The target is a ribosomal-protein-alanine N-acetyltransferase from an unclassified Actinomycetota bacterium, or possibly one domain of it. The binding site combines a helix with the strand and loop at the start of the chain.

Target sequence: MVAEDTSGDIIGVCELLRGWKDPASAFIHSFYIIKKYRHQGIGRKLLQFVIDMLKASAFNSVSLTVAPDNNAAAKLYLNEGFEIKSILKNEYGPGIDRYLMEKML

Starting nanobody: EVQLQESGGGLVQAGGSLRLSCAASGSISSADFVGWYRQAPGKQREVVAVIMSSGVKLYVDSVKGRFTISRDNAKNTVYLQMNSLKPEDTAVYYCNVYSLGRGSSSEWGKGTLVTVSS

A model of the two together, with the target as the first chain:
């Protein structure tokens, strides 16, 4: 999904993948709102909308990765019921770690 | 309780255009999301485009650049302008009003059939 402001300018993205190993799991591949539109609740409402849509489609979990130093995103995900399940070490190169977070639906 | 009635569906050639309308029986300005879903034969219903209460518009990638969602709050009406239609756009299109939070609520229209011939 692509988000636009009232002028038609792209302001954000939320991309979903179905789990190859588990078709009842979903993965948020990309999720961002550009800095100009952050702190207006748009990201939170978009995430809540996606979660509700996945529940209605009989998914039983949703996961994502986030950089450990992205405190704003991690806080958003924790507040929406995601939990840190593991640390993915070196997935994006040597010494580059990501949190794997998951919410049960 | 808001009742939703879609119109504007029909048969169209590939590359053509259609404009869908969704008339609501009451105010939709406070809903968190208002917009359009579609269900193709043998497939699950999927989101097409929605407008957030902030005015932000959301599109699935497959329709971005071809479809435009808009609304007229004074008329309690939501529109979907569909351009450059493809056979894969063939589906029943549903209007939906959705609000998040305590006791999340969802109201659906009856749907309008869009058929795109090659």
């Amino acid at each position: 999904m692509v988000a636009e402001d009232t002028s038609g300018d792209i302001i954000g993205v939320c991309e979903l993948l179905r789990g190859w190993k588990d078709p009842a799991s979903a993965f948020i591949h990309s999720f961002y709102i550009i800095k100009k539109y952050r702190h207006q609740g748009i990201g939170r409402k978009l995430l809540q909308f996606v979660i509700d849509m996945l529940k209605a489609s009989a998914f039983n979990s949703v996961s994502l990765t986030v950089a450990p130093d992205n405190n704003a995103a991690a806080k958003l995900y924790l507040n929406e019921g995601f939990e840190i399940k593991s640390i993915l070490k070196n997935e994006y190169g040597p010494g580059i770690d990501r949190y794997l977070m998951e919410k049960m639906l | 309780e808001v009742q939703l009635q879609e119109s504007g569906g029909g048969l169209v050639q590939a590359g053509g255009s259609l404009r869908l309308s969704c008339a609501a029986s009451g105010s939709i300005s406070s809903a968190d999301f208002v917009g359009w879903y579609r269900q193709a034969p043998g497939k699950q219903r999927e989101v097409v485009a929605v407008i957030m209460s902030s005015g932000v518009k959301l599109y699935v990638d497959s329709v971005k650049g071809r479809f435009t969602i808009s609304r007229d709050n004074a008329k309690n009406t939501v529109y979907l302008q569909m351009n450059s239609l493809k056979p894969e756009d063939t589906a029943v299109y549903y209007c939906n009003v959705y609000s998040l939070g305590r006791g999340s609520s969802s109201e659906w229209g009856k749907g309008t059939l869009v058929t795109v011939s090659s």

Numbering runs sequentially along each chain, with no antibody scheme. All structures and binding effects here are computed, and none has been tested experimentally.

Initially, the nanobody's CDR2 pairs backbone to backbone with target V2 and E4, while CDR1 and CDR3 meet the helix around target K45, F49 and D52. Mutations always refer to the nanobody. Each variant is compared with the parent sequence, the best design so far, and its mutations are kept only if it ranks higher.

## Variant 1

What do K57N, Y59I and Y98I do together?

Prediction: The variant ranks far lower, and no reliable complex emerges. In the parent, K57 and Y59 make the strand pairing, while Y98 lies against target F49 and hydrogen-bonds to D52. With both regions altered, the cause is unresolved.

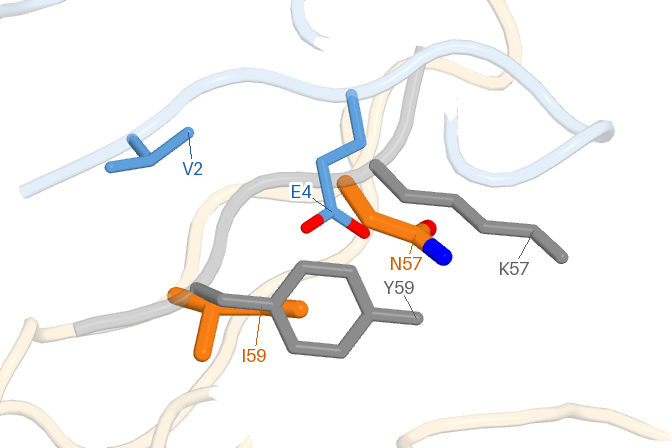
Y59I and K57N beside target V2 and E4, with old side chains gray, new ones orange and target residues blue. Throughout, dashed lines are the polar contacts of just the one model drawn; the description keeps to bonds found in a majority of the models.

## Variant 2

How does F33Y fare with L58V?

Prediction: The pair is deleterious. In CDR1, Y33 keeps target F49 but leaves K45, and neighboring D32 loses its salt bridge to K45. The shorter V58 trades target L46 for M1 and F49. CDR2 also releases target I42, suggesting a looser hold on that end of the helix.

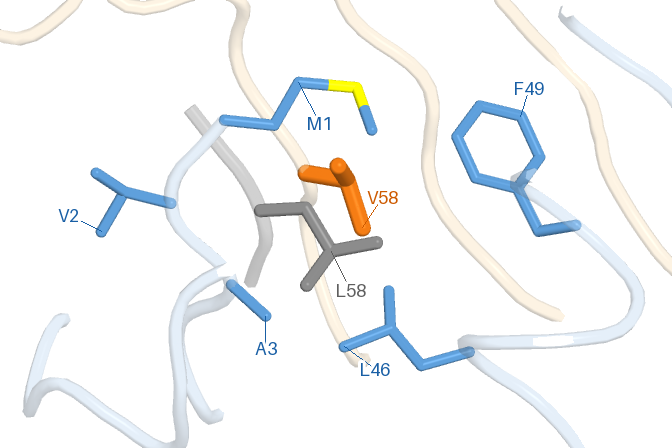
L58V near target M1, A3, L46 and F49.

## Variant 3

What follows from Y59F, L100F and S104Y?

Prediction: This variant ranks lower. F59 and F100 preserve the earlier contacts, and Y104 in CDR3 spreads over target F49, D52, M53 and A56. The salt bridge to target K45 and packing on I42 disappear, which may outweigh that gain.

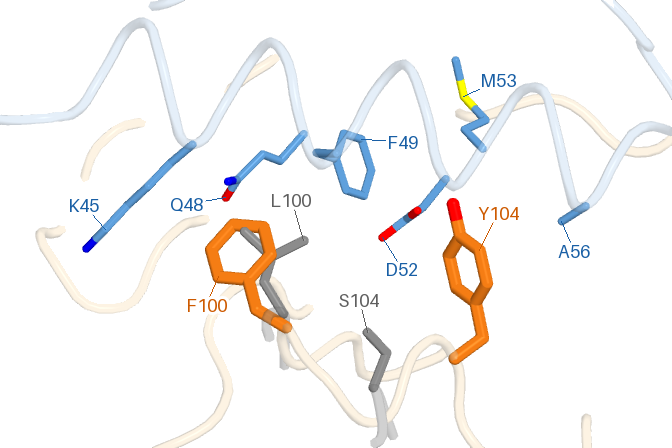
L100F and S104Y along target K45, Q48, F49, D52, M53 and A56.

## Variant 4

What happens with G55S and K57F in CDR2?

Prediction: The combination is beneficial and becomes the parent sequence. F57 keeps the backbone bond to target E4 and adds packing against D5 and T6, while S55 only grazes this stretch. The ring plausibly covers the loop better than flexible lysine, though neither mutation is tested alone.

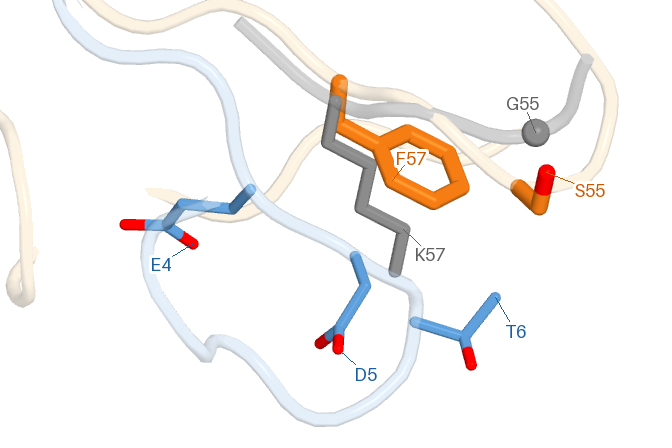
K57F and G55S beside target E4, D5 and T6.

## Variant 5

How do F33Y and L58V behave in this parent?

Prediction: They are strongly deleterious. Y33 hydrogen-bonds to the backbone of target F49 but gives up K45. Here L58 reaches target M1, A3, L46 and F49, whereas V58 retains only M1 and A3, probably leaving the space between strand and helix less well filled.

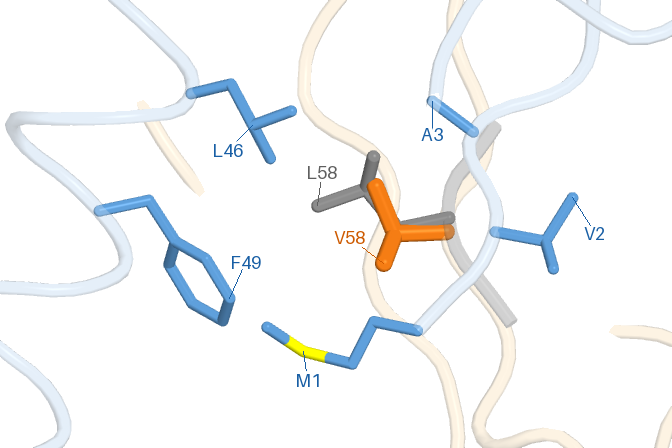
L58V amid target M1, A3, L46 and F49.

## Variant 6

What about S55G, F57K and Y98R?

Prediction: The design drops in rank. Restoring glycine and lysine removes the packing on target D5 and T6. R98 forms a salt bridge with target D52 but lacks the tyrosine's contact with F49, so the new charge pair appears insufficient compensation.

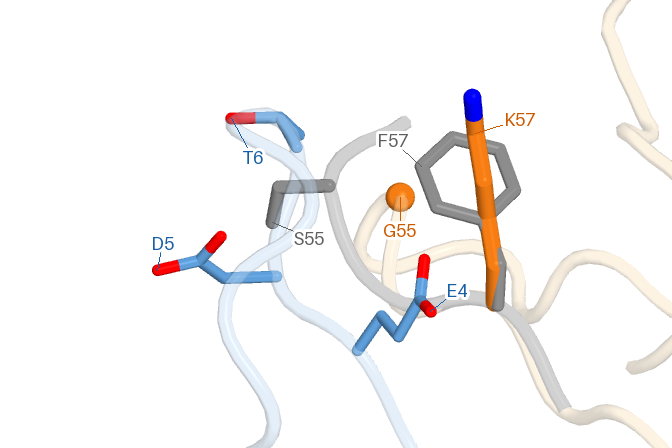
F57K and S55G next to target E4, D5 and T6.

## Variant 7

And if V56T accompanies F57K and Y98R?

Prediction: The set is strongly deleterious, leaving the binding mode uncertain. V56 sits against target I11 and I42, where threonine's hydroxyl would face nonpolar side chains. That may compound the removal of the rings at 57 and 98.

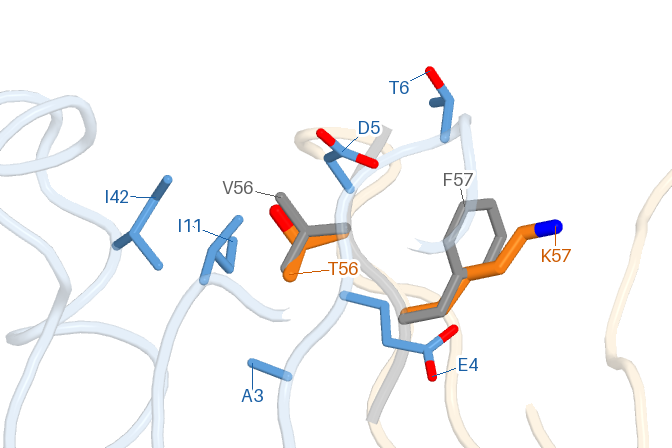
F57K and V56T near target E4, D5, T6, I11 and I42.

## Variant 8

What is the effect of F57G with L58D?

Prediction: The variant ranks much lower and has no dependable placement. Glycine removes the ring from the target loop and could loosen the paired strand. Aspartate would bring a charge among nonpolar target M1, A3, L46 and F49, which is usually costly.

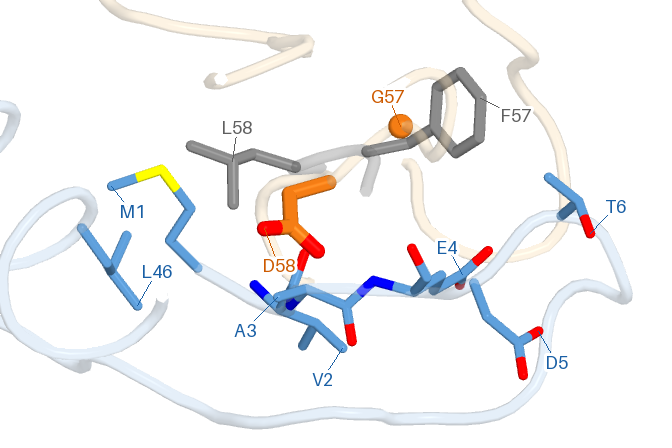
L58D and F57G, laid onto the parent's pose, near target M1, A3, E4, D5, T6 and L46.

## Variant 9

How does M52L combine with F57K?

Prediction: It falls far below the parent, without a convincing docked structure. M52 rests on target K45 and L46, where branched leucine might fit less easily. The F57 ring is also gone, so the blame cannot be divided.

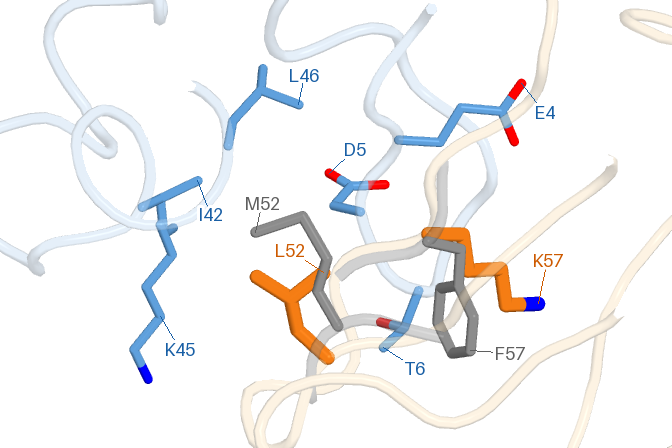
F57K and M52L with target E4, D5, T6, I42, K45 and L46.

## Variant 10

What if Y98G joins F33Y and L58V?

Prediction: The trio is beneficial and forms the new parent sequence. Y33 touches target F49 and V58 touches M1 and A3. G98 gives up target F49 and D52, while framework Y37 gains M53.

Only Y98G separates this from variant 5, so it accounts for the turnaround in this background. Perhaps tyrosines at 33 and 98 crowd each other near target F49, and removing one lets the nanobody settle.

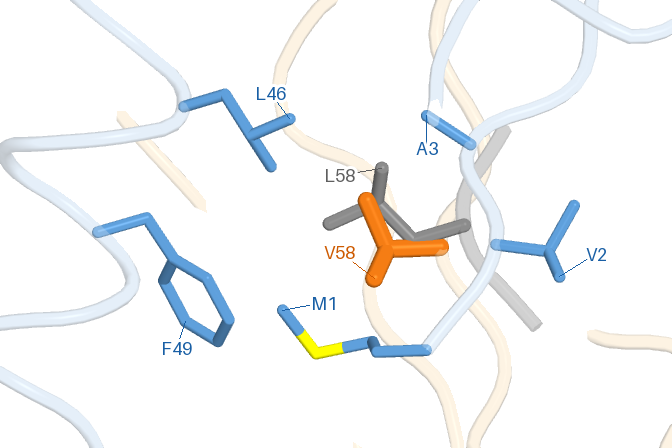
L58V facing target M1, A3, L46 and F49.

## Variant 11

What comes of A31F, V56I and S104P?

Prediction: This variant ranks higher, and all three mutations carry forward. The larger I56 spans target I11 and I42, where valine now reaches only I11. P104 meets target M53 and may stiffen CDR3, while F31 has no persistent target contact.

Y33 also gains target M53 and a hydrogen bond to D52, and V58 reaches L46. The benefit cannot be assigned to one mutation.

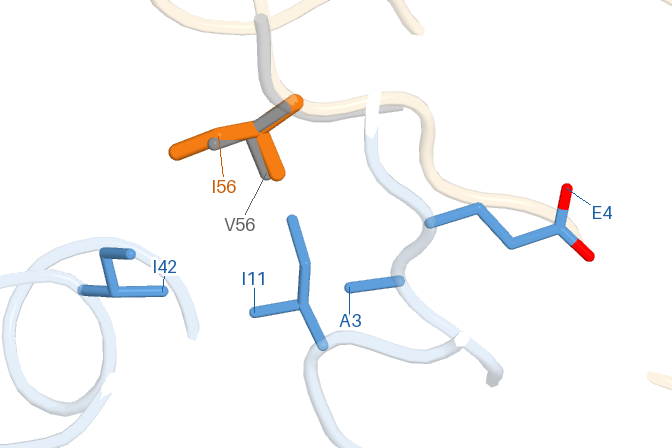
V56I beside target I11 and I42.

## Variant 12

How do Y33W and S55A compare with the parent?

Prediction: They rank lower. W33 still covers target F49 and M53 but loses the hydrogen bond to D52, as does the G103 backbone. A55 remains peripheral, so poorer bonding around target D52 is the likelier explanation.

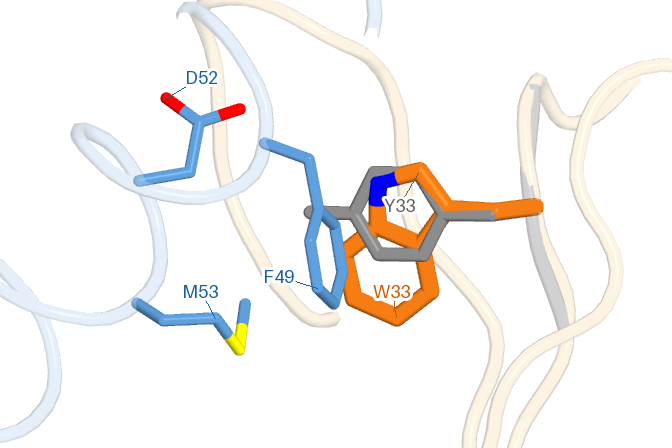
Y33W against target F49, D52 and M53.

## Variant 13

What do Y33F, F57S and Y59R bring?

Prediction: Their joint effect is deleterious. R59 keeps the strand pairing and adds a salt bridge to target E4. However, F33 lacks the hydroxyl that bonds to target D52, and S57 sheds the packing on E4, D5 and T6. These losses seem to dominate.

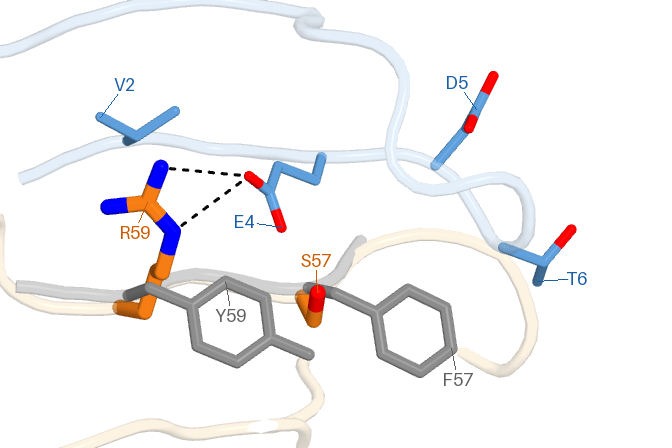
F57S and Y59R along target V2, E4, D5 and T6.

## Variant 14

Where do S53G, F57S and G101D lead?

Prediction: The variant ranks below the parent. G53 loses a hydrogen bond to target K45, and S57 uncovers the loop. D101 keeps its backbone bond to target D52 but places negative charge near D52 and E80, probably adding repulsion.

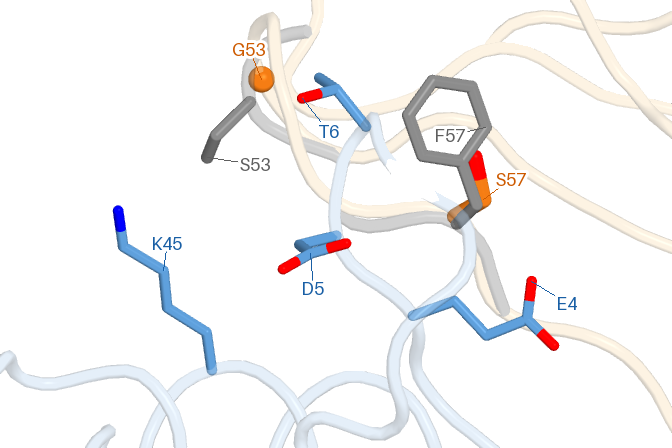
F57S and S53G near target E4, D5, T6 and K45.

## Variant 15

What results from Y33F, F57L and P104I?

Prediction: The mutations are deleterious together. F33 loses target D52 and M53, and I104 only skims M53 and A56. L57 keeps the backbone bond but none of the ring's packing, suggesting that hydrophobicity alone is not enough there.

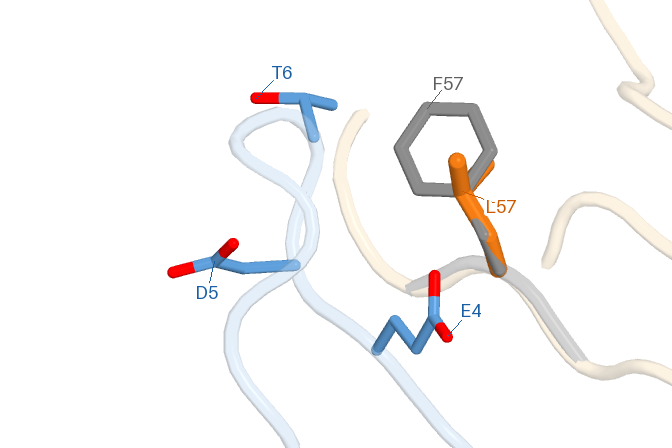
F57L beside target E4, D5 and T6.

## Variant 16

How does Y33F pair with P104Y?

Prediction: The design ranks much lower. F33 touches target F49 and D52 without the hydrogen bond, and neither new residue holds M53. Unlike in variant 3, Y104 finds no lasting contact, so its reach seems to depend on the surrounding sequence.

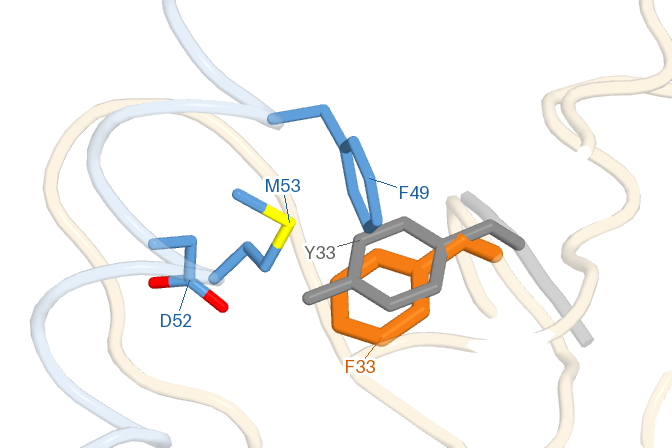
Y33F near target F49, D52 and M53.

## Variant 17

What is the effect of S55G, L100P and G103P?

Prediction: It is strongly deleterious. Of the leucine's partners, target K45, Q48 and F49, P100 keeps only Q48. P103 touches target D52, but proline has no backbone NH to donate the glycine's hydrogen bond. G55 stays marginal, making a distorted CDR3 the more plausible cause.

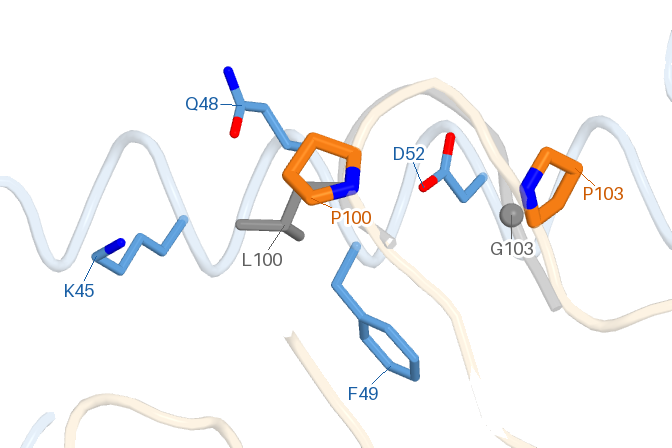
L100P and G103P by target K45, Q48, F49 and D52.

## Variant 18

What happens with Y33H, I56L and L100E?

Prediction: The rank falls sharply. H33 retains only target F49, and L56 keeps I42 but misses I11. E100 forms a salt bridge with target R44 while leaving K45 and F49, which apparently cannot offset so much lost packing.

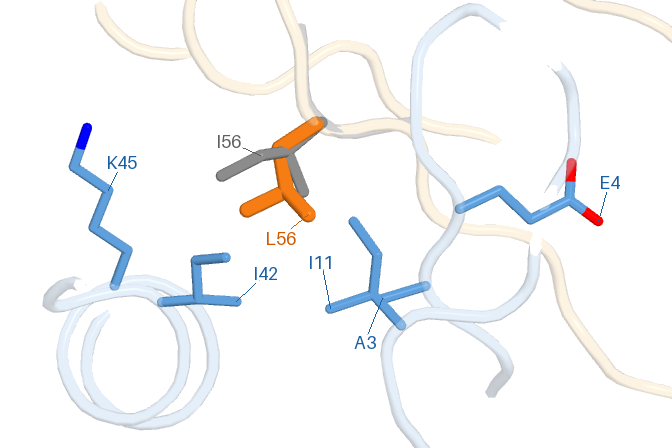
I56L near target I11 and I42.

## Variant 19

How do Y59W and P104V fare?

Prediction: This pair ranks lower. W59 preserves the backbone bond to target V2 but no longer rests on E4, and V104 leaves M53. F57 also slips off target E4 and D5, so the bulkier tryptophan may disturb its neighbor.

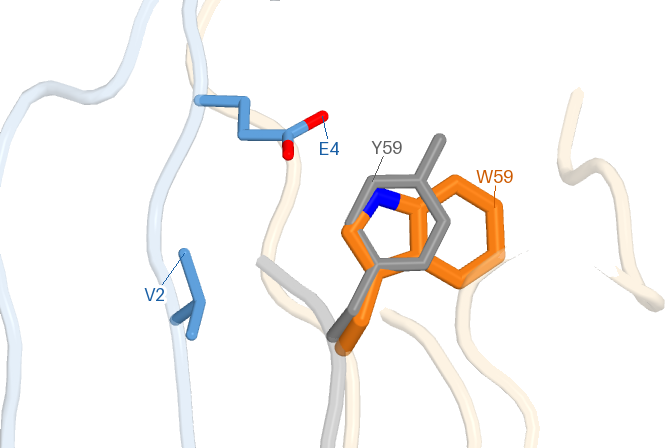
Y59W beside target V2 and E4.

## What does this target want from a binder?

Variant 11 is the best design overall, ranking far above the start with a confidently modeled interface. It carries A31F, F33Y, G55S, V56I, K57F, L58V, Y98G and S104P.

Final sequence: EVQLQESGGGLVQAGGSLRLSCAASGSISSFDYVGWYRQAPGKQREVVAVIMSSSIFVYVDSVKGRFTISRDNAKNTVYLQMNSLKPEDTAVYYCNVGSLGRGPSSEWGKGTLVTVSS

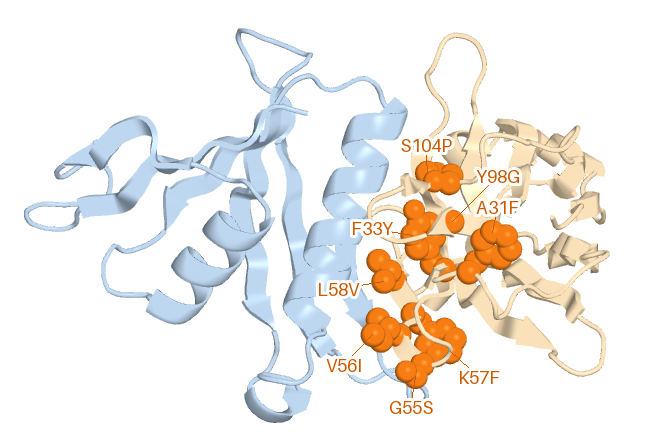
The final complex, with the target pale blue, the nanobody pale orange and side chains that differ from the start as orange spheres.

The predictions favor a CDR2 that pairs with target V2 and E4 through the backbones of Y59 and F57, with the F57 ring covering D5 and T6. Nonpolar side chains suit the adjacent surface: isoleucine at 56 for target I11 and I42, and valine at 58 for M1, A3 and L46.

On the helix, they favor Y33 packing against target F49 and M53 and bonding to D52, provided it is paired with glycine at 98. M52 and L100 cover target K45 and F49, S53 bonds to K45, and P104 meets M53. Glycines at 101 and 103 offer their backbones to target D52.

Designs rank lower when they remove the ring at 57, put polar groups at 56 or 58, add acid at 101, or introduce proline at 100 and 103. New salt bridges do not rescue variants that sacrifice packing. Because mutations come in groups, most of these preferences are inferences about combinations.